Nanobody changes at the surface of GH15401

The starting design is a 113-residue nanobody directed at GH15401 from Drosophila grimshawi. All structures and binding outcomes here are computed, not measured.

Target: MHARCMSTTGLSEELMNEAHKGKLPSDQTFKCFLHCMFDMFGLVDHNNDMHLDSLLEVLPPEIHPNIKKLADACDMKKGADGCDTVYQAVLCYLETDGAFIADAMNDLLG

Starting nanobody: DVQLQASGGGSVQAGGSLRLSCVASQNIDDKWPKGWYRQVPGSQRERVALIVRRFIYLAGSVEGRFTISRDNAKNSIYLQMNNLKPEDSAVYYCRAKLSSEYWGQGTQVTVSS

The two are predicted to dock like this:
Amino acid sequence: MHARCMSTTGLSEELMNEAHKGKLPSDQTFKCFLHCMFDMFGLVDHNNDMHLDSLLEVLPPEIHPNIKKLADACDMKKGADGCDTVYQAVLCYLETDGAFIADAMNDLLG
Amino acid sequence: DVQLQASGGGSVQAGGSLRLSCVASQNIDDKWPKGWYRQVPGSQRERVALIVRRFIYLAGSVEGRFTISRDNAKNSIYLQMNNLKPEDSAVYYCRAKLSSEYWGQGTQVTVSS
Repeated sequence: MHARCMSTTGLSEELMNEAHKGKLPSDQTFKCFLHCMFDMFGLVDHNNDMHLDSLLEVLPPEIHPNIKKLADACDMKKGADGCDTVYQAVLCYLETDGAFIADAMNDLLG
Repeated sequence: DVQLQASGGGSVQAGGSLRLSCVASQNIDDKWPKGWYRQVPGSQRERVALIVRRFIYLAGSVEGRFTISRDNAKNSIYLQMNNLKPEDSAVYYCRAKLSSEYWGQGTQVTVSS
């Protein structure tokens, strides 16, 4: 999953290593890597609209309040393009519920 | 209630450096997002830097020039600003997001060409 999205977007191993260490790059390839990952999970559609609420169908009810809070705060955010839209959403998630999201980011980045 | 006190702003020439400090009135666990934002009159606040646990974000316009860090023993976060440019001129605010959102009072940074 990571390798596929790295190949598709051209994200370098150097930038991915920095992201694993916690330094979130602003490079377009990293933004598009996130878009690729979100697209594979069905969290962004072909119009680049965010659908974080789609997670409510597959995740335990105990974390639904966290997901709803993030969707309500962040799903309407738009960036300069689809990749930037996902990137700005992730930054919004970190700002809104960073404790919850920091754990999810570990899983997303591997 | 948490109170945040920002300091370290000032006037410098382009290419110069400044270090902003934000001291919290109490310890704020690393899990709670903390960051620096800046605002020019007439514009919305712009996210400059964010730190949450090990994760760090820096705006693309400052990446490679600014560094965010924290010192939990001093209840502080910092923004090291190197190679400053006139477009970095703004009021800089620190923020911590716990259950509620807390903002510092701001510190002015002015970079002359």

Numbering is sequential along each chain, not by an antibody scheme. The nanobody sits with CDR2 across the target's helices and the loop containing Gly22 and Leu24. Nanobody Tyr37 hydrogen-bonds to target Glu95, and nanobody Arg47 forms a salt bridge with it. Each mutant is made from, and compared with, the baseline: the best design so far.

1. What does I56S do in CDR2? Result: Affinity is expected to stay about the same. Like isoleucine, serine makes backbone hydrogen bonds with target Gly22 and Leu24, an interaction that needs no particular side chain.

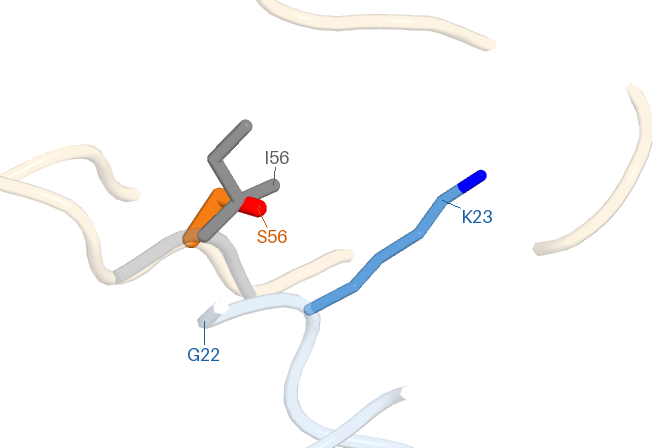
I56S near target Gly22 and Lys23, with the old side chain gray, the new one orange and target residues blue. These views use one predicted model apiece and draw its polar contacts as dashes; the text counts only contacts that most of the models share.

2. How does F55K+Y57V fare? Result: It is expected to reduce affinity greatly, and no reliable complex emerges. In the baseline, Phe55 rests against target Gly22, Ala102, Met105 and Asn106, and Tyr57 against target Tyr87 and Leu91. Removing both rings probably sacrifices nonpolar packing, though their shares cannot be separated.

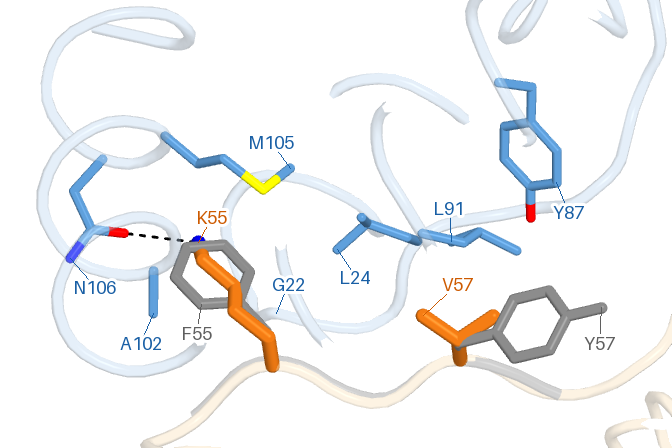
F55K+Y57V with target Gly22, Tyr87, Leu91, Ala102 and Met105.

3. What follows from L50S+I56R? Result: A large reduction in affinity is expected, with the binding position uncertain. Serine shortens the side chain that lay against target Glu95, while arginine adds bulk and charge beside the target loop. Either could contribute.

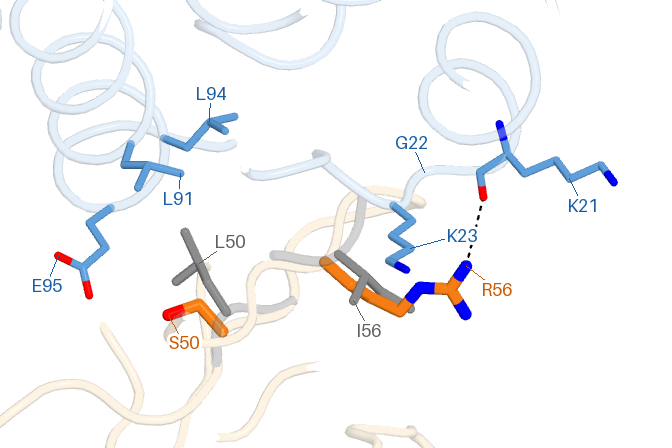
L50S+I56R with target Gly22, Lys23, Leu94 and Glu95.

4. What is the effect of F55D? Result: This change is expected to reduce affinity sharply, leaving no dependable pose. The mostly nonpolar patch around target Ala102 and Met105 probably suits a ring far better than a short carboxylate, which is costly to remove from water.

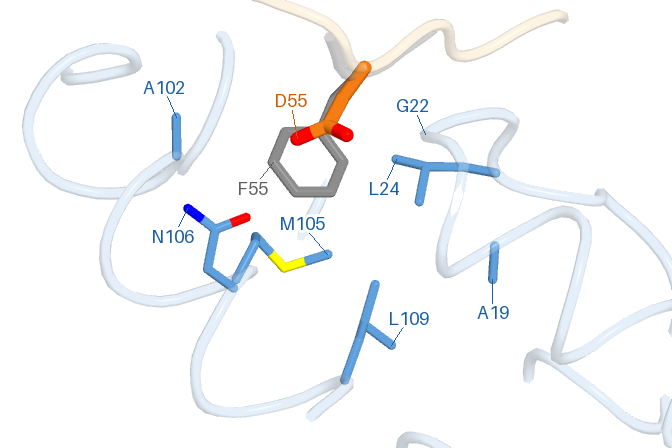
F55D, overlaid on the earlier design's pose, with target Gly22, Ala102, Met105 and Asn106.

5. How does R54K compare? Result: Little difference in affinity is expected. Lysine, also long and positive, keeps arginine's hydrogen bonds to target Asn106 and the His20 backbone, and adds contact with target Gly22. The starting design remains the baseline.

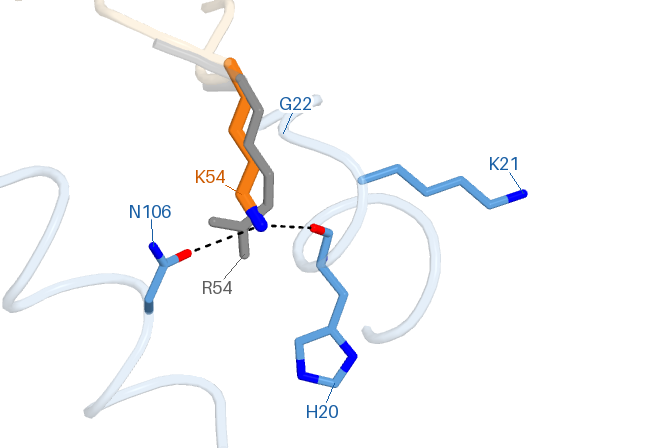
R54K with target His20, Gly22 and Asn106.

6. What happens with L50A? Result: Affinity is expected to fall steeply, and the mutant cannot be placed reliably. Alanine's methyl group probably cannot fill the space leucine occupies against target Glu95, suggesting that size matters here.

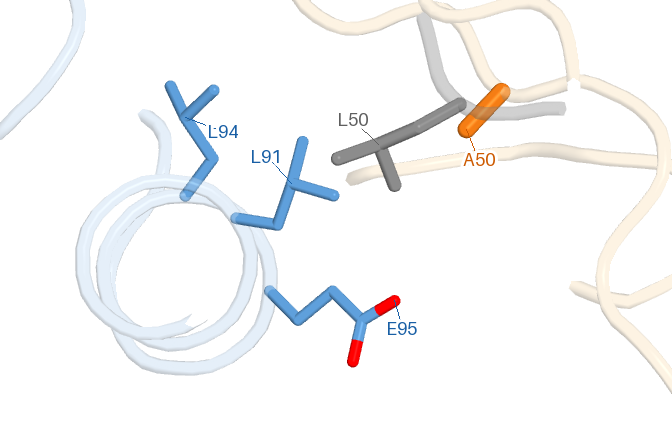
L50A with target Leu91, Leu94 and Glu95.

7. What does P33A do in CDR1? Result: It is expected to enhance affinity and becomes the baseline. Alanine keeps proline's contact with target Glu95 but not Gly98, and nanobody Lys31 loses its backbone hydrogen bond to target Ala99. Meanwhile, nanobody Val52 reaches target Leu94, nanobody Arg95 hydrogen-bonds to the target's Glu95 backbone, and nanobody Lys97 meets target Thr96. Removing the rigid proline may let the loops settle more closely.

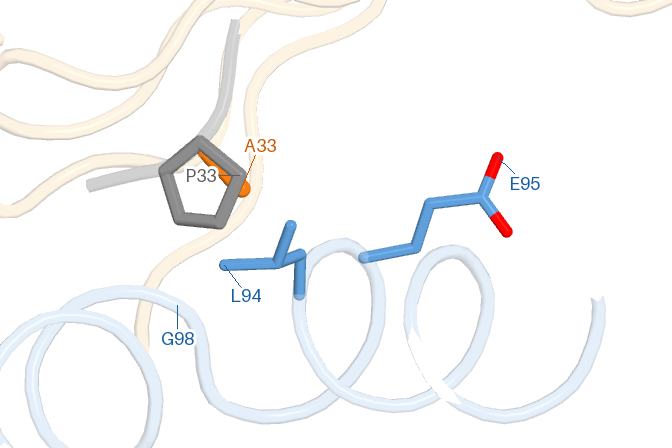
P33A with target Leu94, Glu95 and Gly98.

8. How does R54S+I56V fare? Result: The pair is expected to reduce affinity. Val56 keeps the backbone bonds to the target loop, but Ser54 loses arginine's hydrogen bonds to target His20 and Asn106. Nanobody Leu50 also leaves target Leu94, while nanobody Arg53 gains a salt bridge to target Asp103. Serine's short reach is a plausible cause, though it is not tested alone.

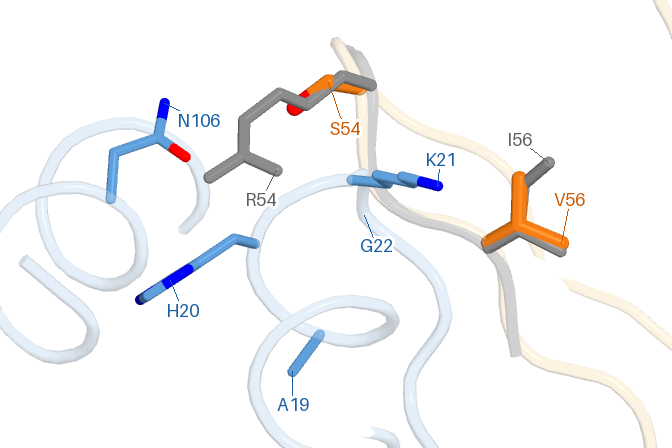
R54S+I56V with target His20, Gly22 and Asn106.

9. What comes of L50R+F55D? Result: Greatly reduced affinity is expected, with no trustworthy pose. Charges replace both Leu50, which lies against target Leu94 and Glu95, and Phe55, which now also reaches target Leu24 and Leu109. F55D alone has a similar predicted cost, so arginine's effect is unknown.

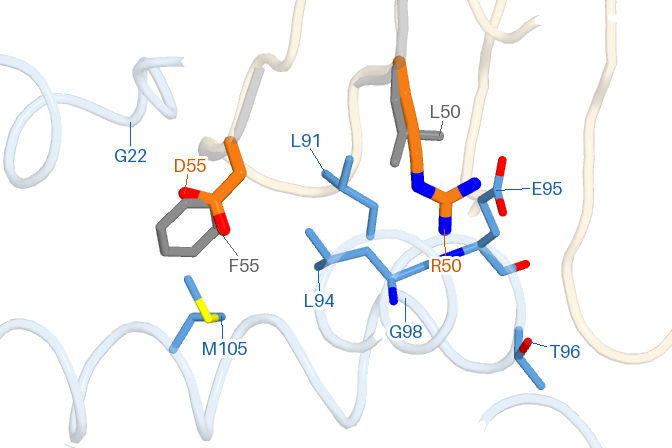
L50R+F55D, overlaid on the earlier design's pose, with target Gly22, Leu94, Glu95 and Met105.

10. What about F55N+Y57L? Result: This mutant is expected to reduce affinity markedly, and its placement is unresolved. Asparagine brings a small polar group to the patch around target Met105, and leucine replaces the ring against target Tyr87 and Leu91. Losing both aromatics thus seems costly even without added charge.

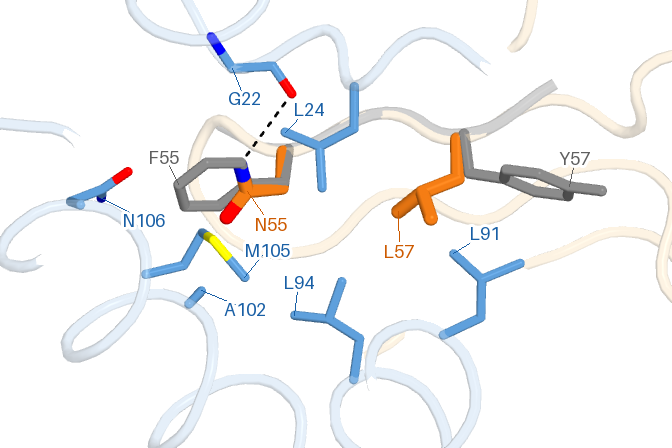
F55N+Y57L with target Leu24, Leu91, Ala102 and Met105.

11. How does R53K+R54K compare? Result: It is expected to enhance affinity, and both changes join P33A in the baseline. Lys53 keeps arginine's contact with target Ala102, adds Ala99 and forms a salt bridge with target Asp103. Lys54 behaves as in mutant 5. Nanobody Ala33 and Val52 lose contact with target Glu95 and Leu94, respectively. The earlier neutrality of R54K hints at Lys53 as the cause, but R53K is never isolated.

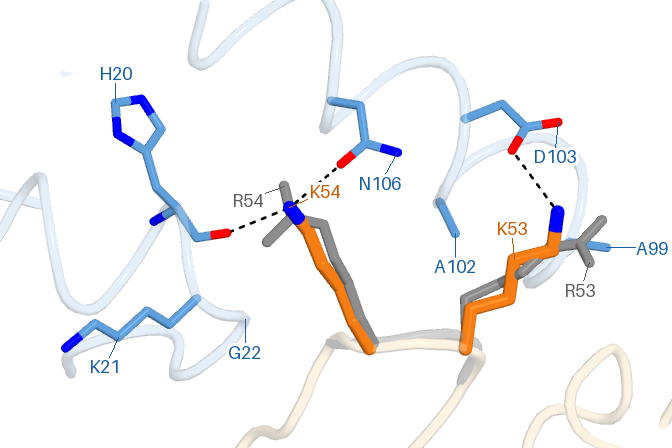
R53K+R54K with target His20, Ala99, Ala102, Asp103 and Asn106.

12. What is the effect of L50F? Result: Enhanced affinity is expected, and this mutant becomes the baseline. The ring keeps leucine's contacts with target Leu94 and Glu95 and extends to Leu91, probably covering this nonpolar surface more fully. Nanobody Ala33 and Val52 regain their lost contacts, and nanobody Phe55 gains target Leu94 while leaving Asn106. The salt bridge to target Asp103 disappears, so it seems dispensable.

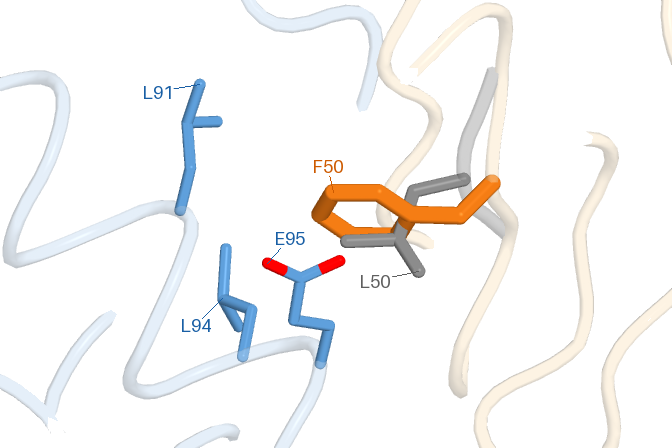
L50F with target Leu91, Leu94 and Glu95.

13. What happens with K54N? Result: Affinity is expected to be essentially unchanged. Asparagine gives up lysine's contacts with target His20 and Gly22 but still hydrogen-bonds to target Asn106, which nanobody Phe55 touches again. A positive charge appears unnecessary here.

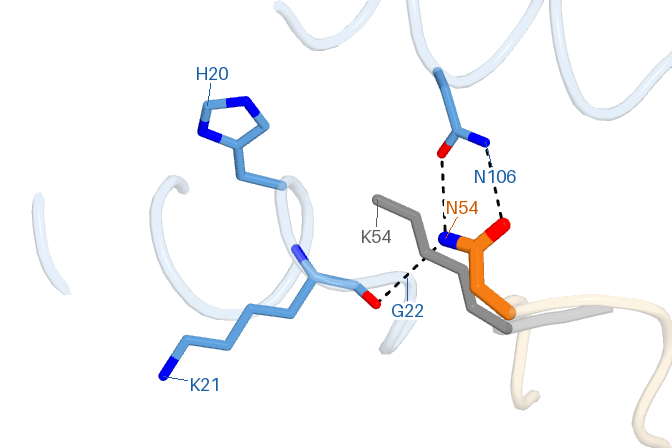
K54N with target His20, Gly22 and Asn106.

14. What does F50S do? Result: It is expected to reduce affinity substantially. Serine hydrogen-bonds to target Glu95 but loses the ring's packing against Leu91, Leu94 and Glu95. Nanobody Arg95 gains a salt bridge to target Glu95, while nanobody Val52 and Lys97 leave target Gly98 and Thr96. The new polar interactions apparently cannot replace hydrophobic bulk.

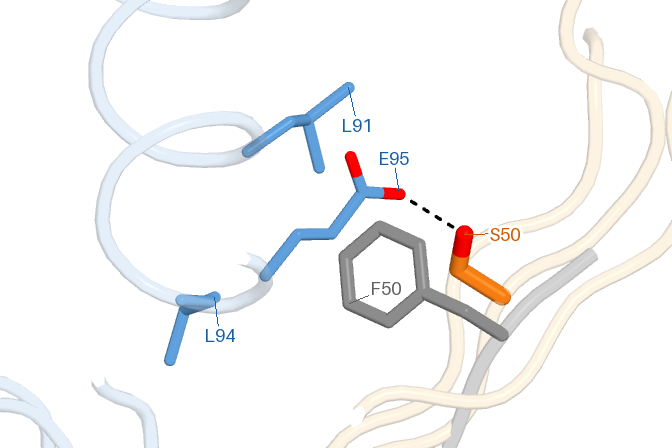
F50S with target Leu91, Leu94 and Glu95.

15. How does F55L+R95L fare? Result: A large drop in affinity is expected. Leu55 retains target Gly22 and Leu94 but misses Leu24, Ala102 and Met105. In CDR3, Leu95 touches target Glu95 but lacks arginine's hydrogen bond to its backbone. Nanobody Lys54 also loses target His20 and Gly22. Both changes remove interactions, so neither can take sole blame.

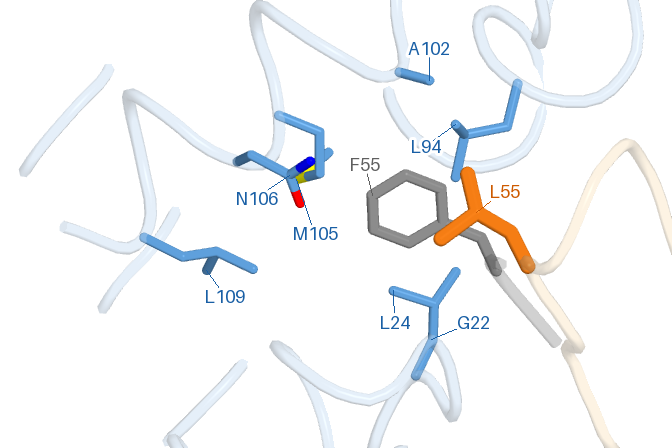
F55L with target Gly22, Leu24, Leu94, Ala102 and Met105.

16. What follows from K31D in CDR1? Result: No appreciable shift in affinity is expected. Aspartate touches target Ala99 as lysine does, and with no salt bridge at stake, the charge seems unimportant.

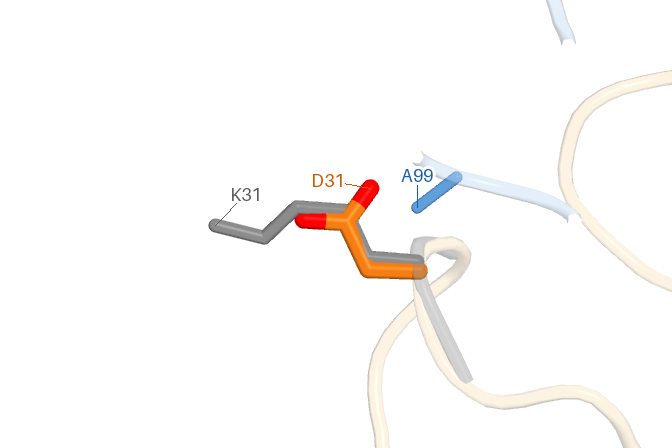
K31D with target Ala99.

17. How does F55I+Y57F compare? Result: Together they are expected to reduce affinity. Phe57 preserves tyrosine's contacts with target Tyr87 and Leu91. Ile55 keeps target Leu24, Leu94 and Ala102 but loses Gly22 and Met105. Nanobody Ala33, Val52 and Lys54 also shed contacts, although the salt bridge to target Asp103 returns. Isoleucine's smaller surface is the likelier cause, though this is not isolated.

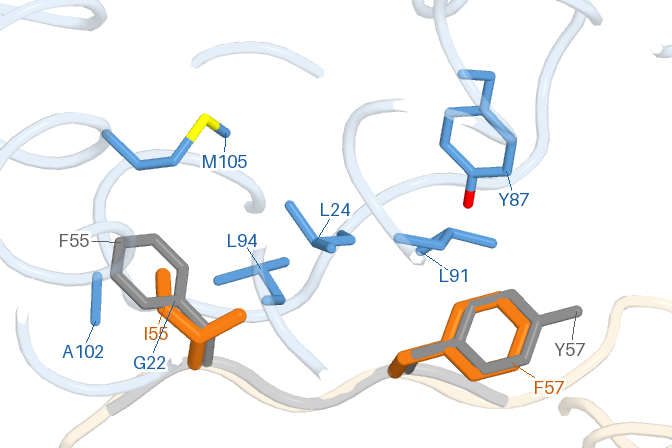
F55I+Y57F with target Gly22, Tyr87, Leu91, Ala102 and Met105.

18. What is the effect of K54D? Result: Affinity is expected to decline. Aspartate only grazes target Lys21 and Gly22, losing lysine's hydrogen bonds to target His20 and Asn106, although nanobody Phe55 regains Asn106. Unlike the similarly sized asparagine, its side chain cannot donate a hydrogen bond, which may explain the difference.

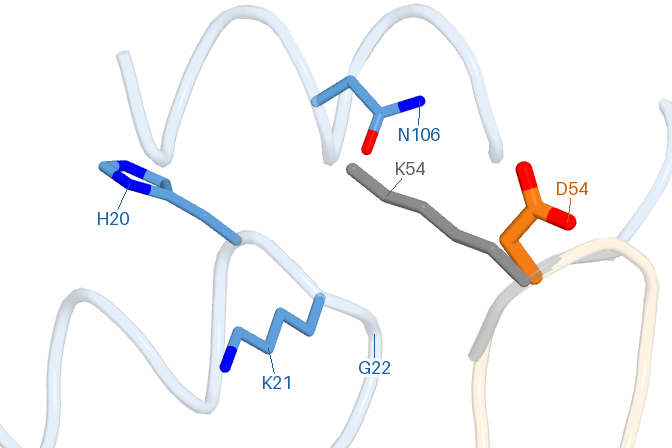
K54D with target His20, Lys21, Gly22 and Asn106.

The best design overall is mutant 12, carrying P33A+L50F+R53K+R54K. It has a confidently modelled interface and is expected to enhance affinity greatly over the start.

Final nanobody: DVQLQASGGGSVQAGGSLRLSCVASQNIDDKWAKGWYRQVPGSQRERVAFIVKKFIYLAGSVEGRFTISRDNAKNSIYLQMNNLKPEDSAVYYCRAKLSSEYWGQGTQVTVSS

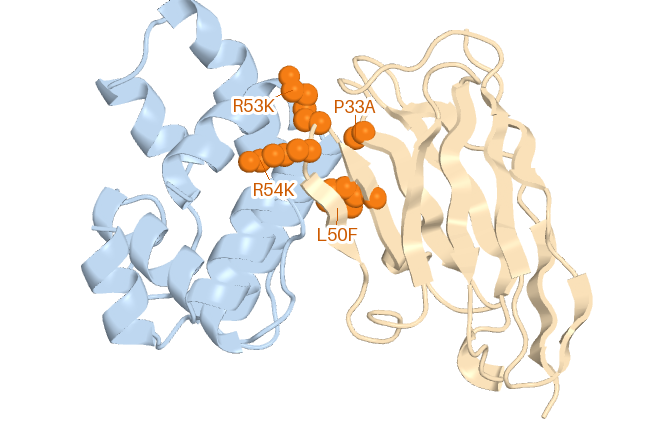
The whole final complex, with the target pale blue, the nanobody pale orange and side chains that differ from the start as orange spheres.

The predictions favor large hydrophobic side chains at two nanobody positions: phenylalanine at 50, against target Leu91, Leu94 and Glu95, and phenylalanine at 55, between the target loop and Ala102 and Met105. They also favor alanine over proline at 33, and a side chain at 54 that hydrogen-bonds to target Asn106, as arginine, lysine and asparagine do. Lysine at 53 is supported only alongside Lys54.

The best model retains an aromatic at 57 and holds target Glu95 through nanobody Tyr37, Arg47 and Arg95, though none of these is tested alone. Position 56 binds through its backbone and tolerates serine, while 31 tolerates a charge reversal. The predictions argue against small residues at 50, aspartate at 54 or 55, and trading nonpolar packing for extra polar contacts.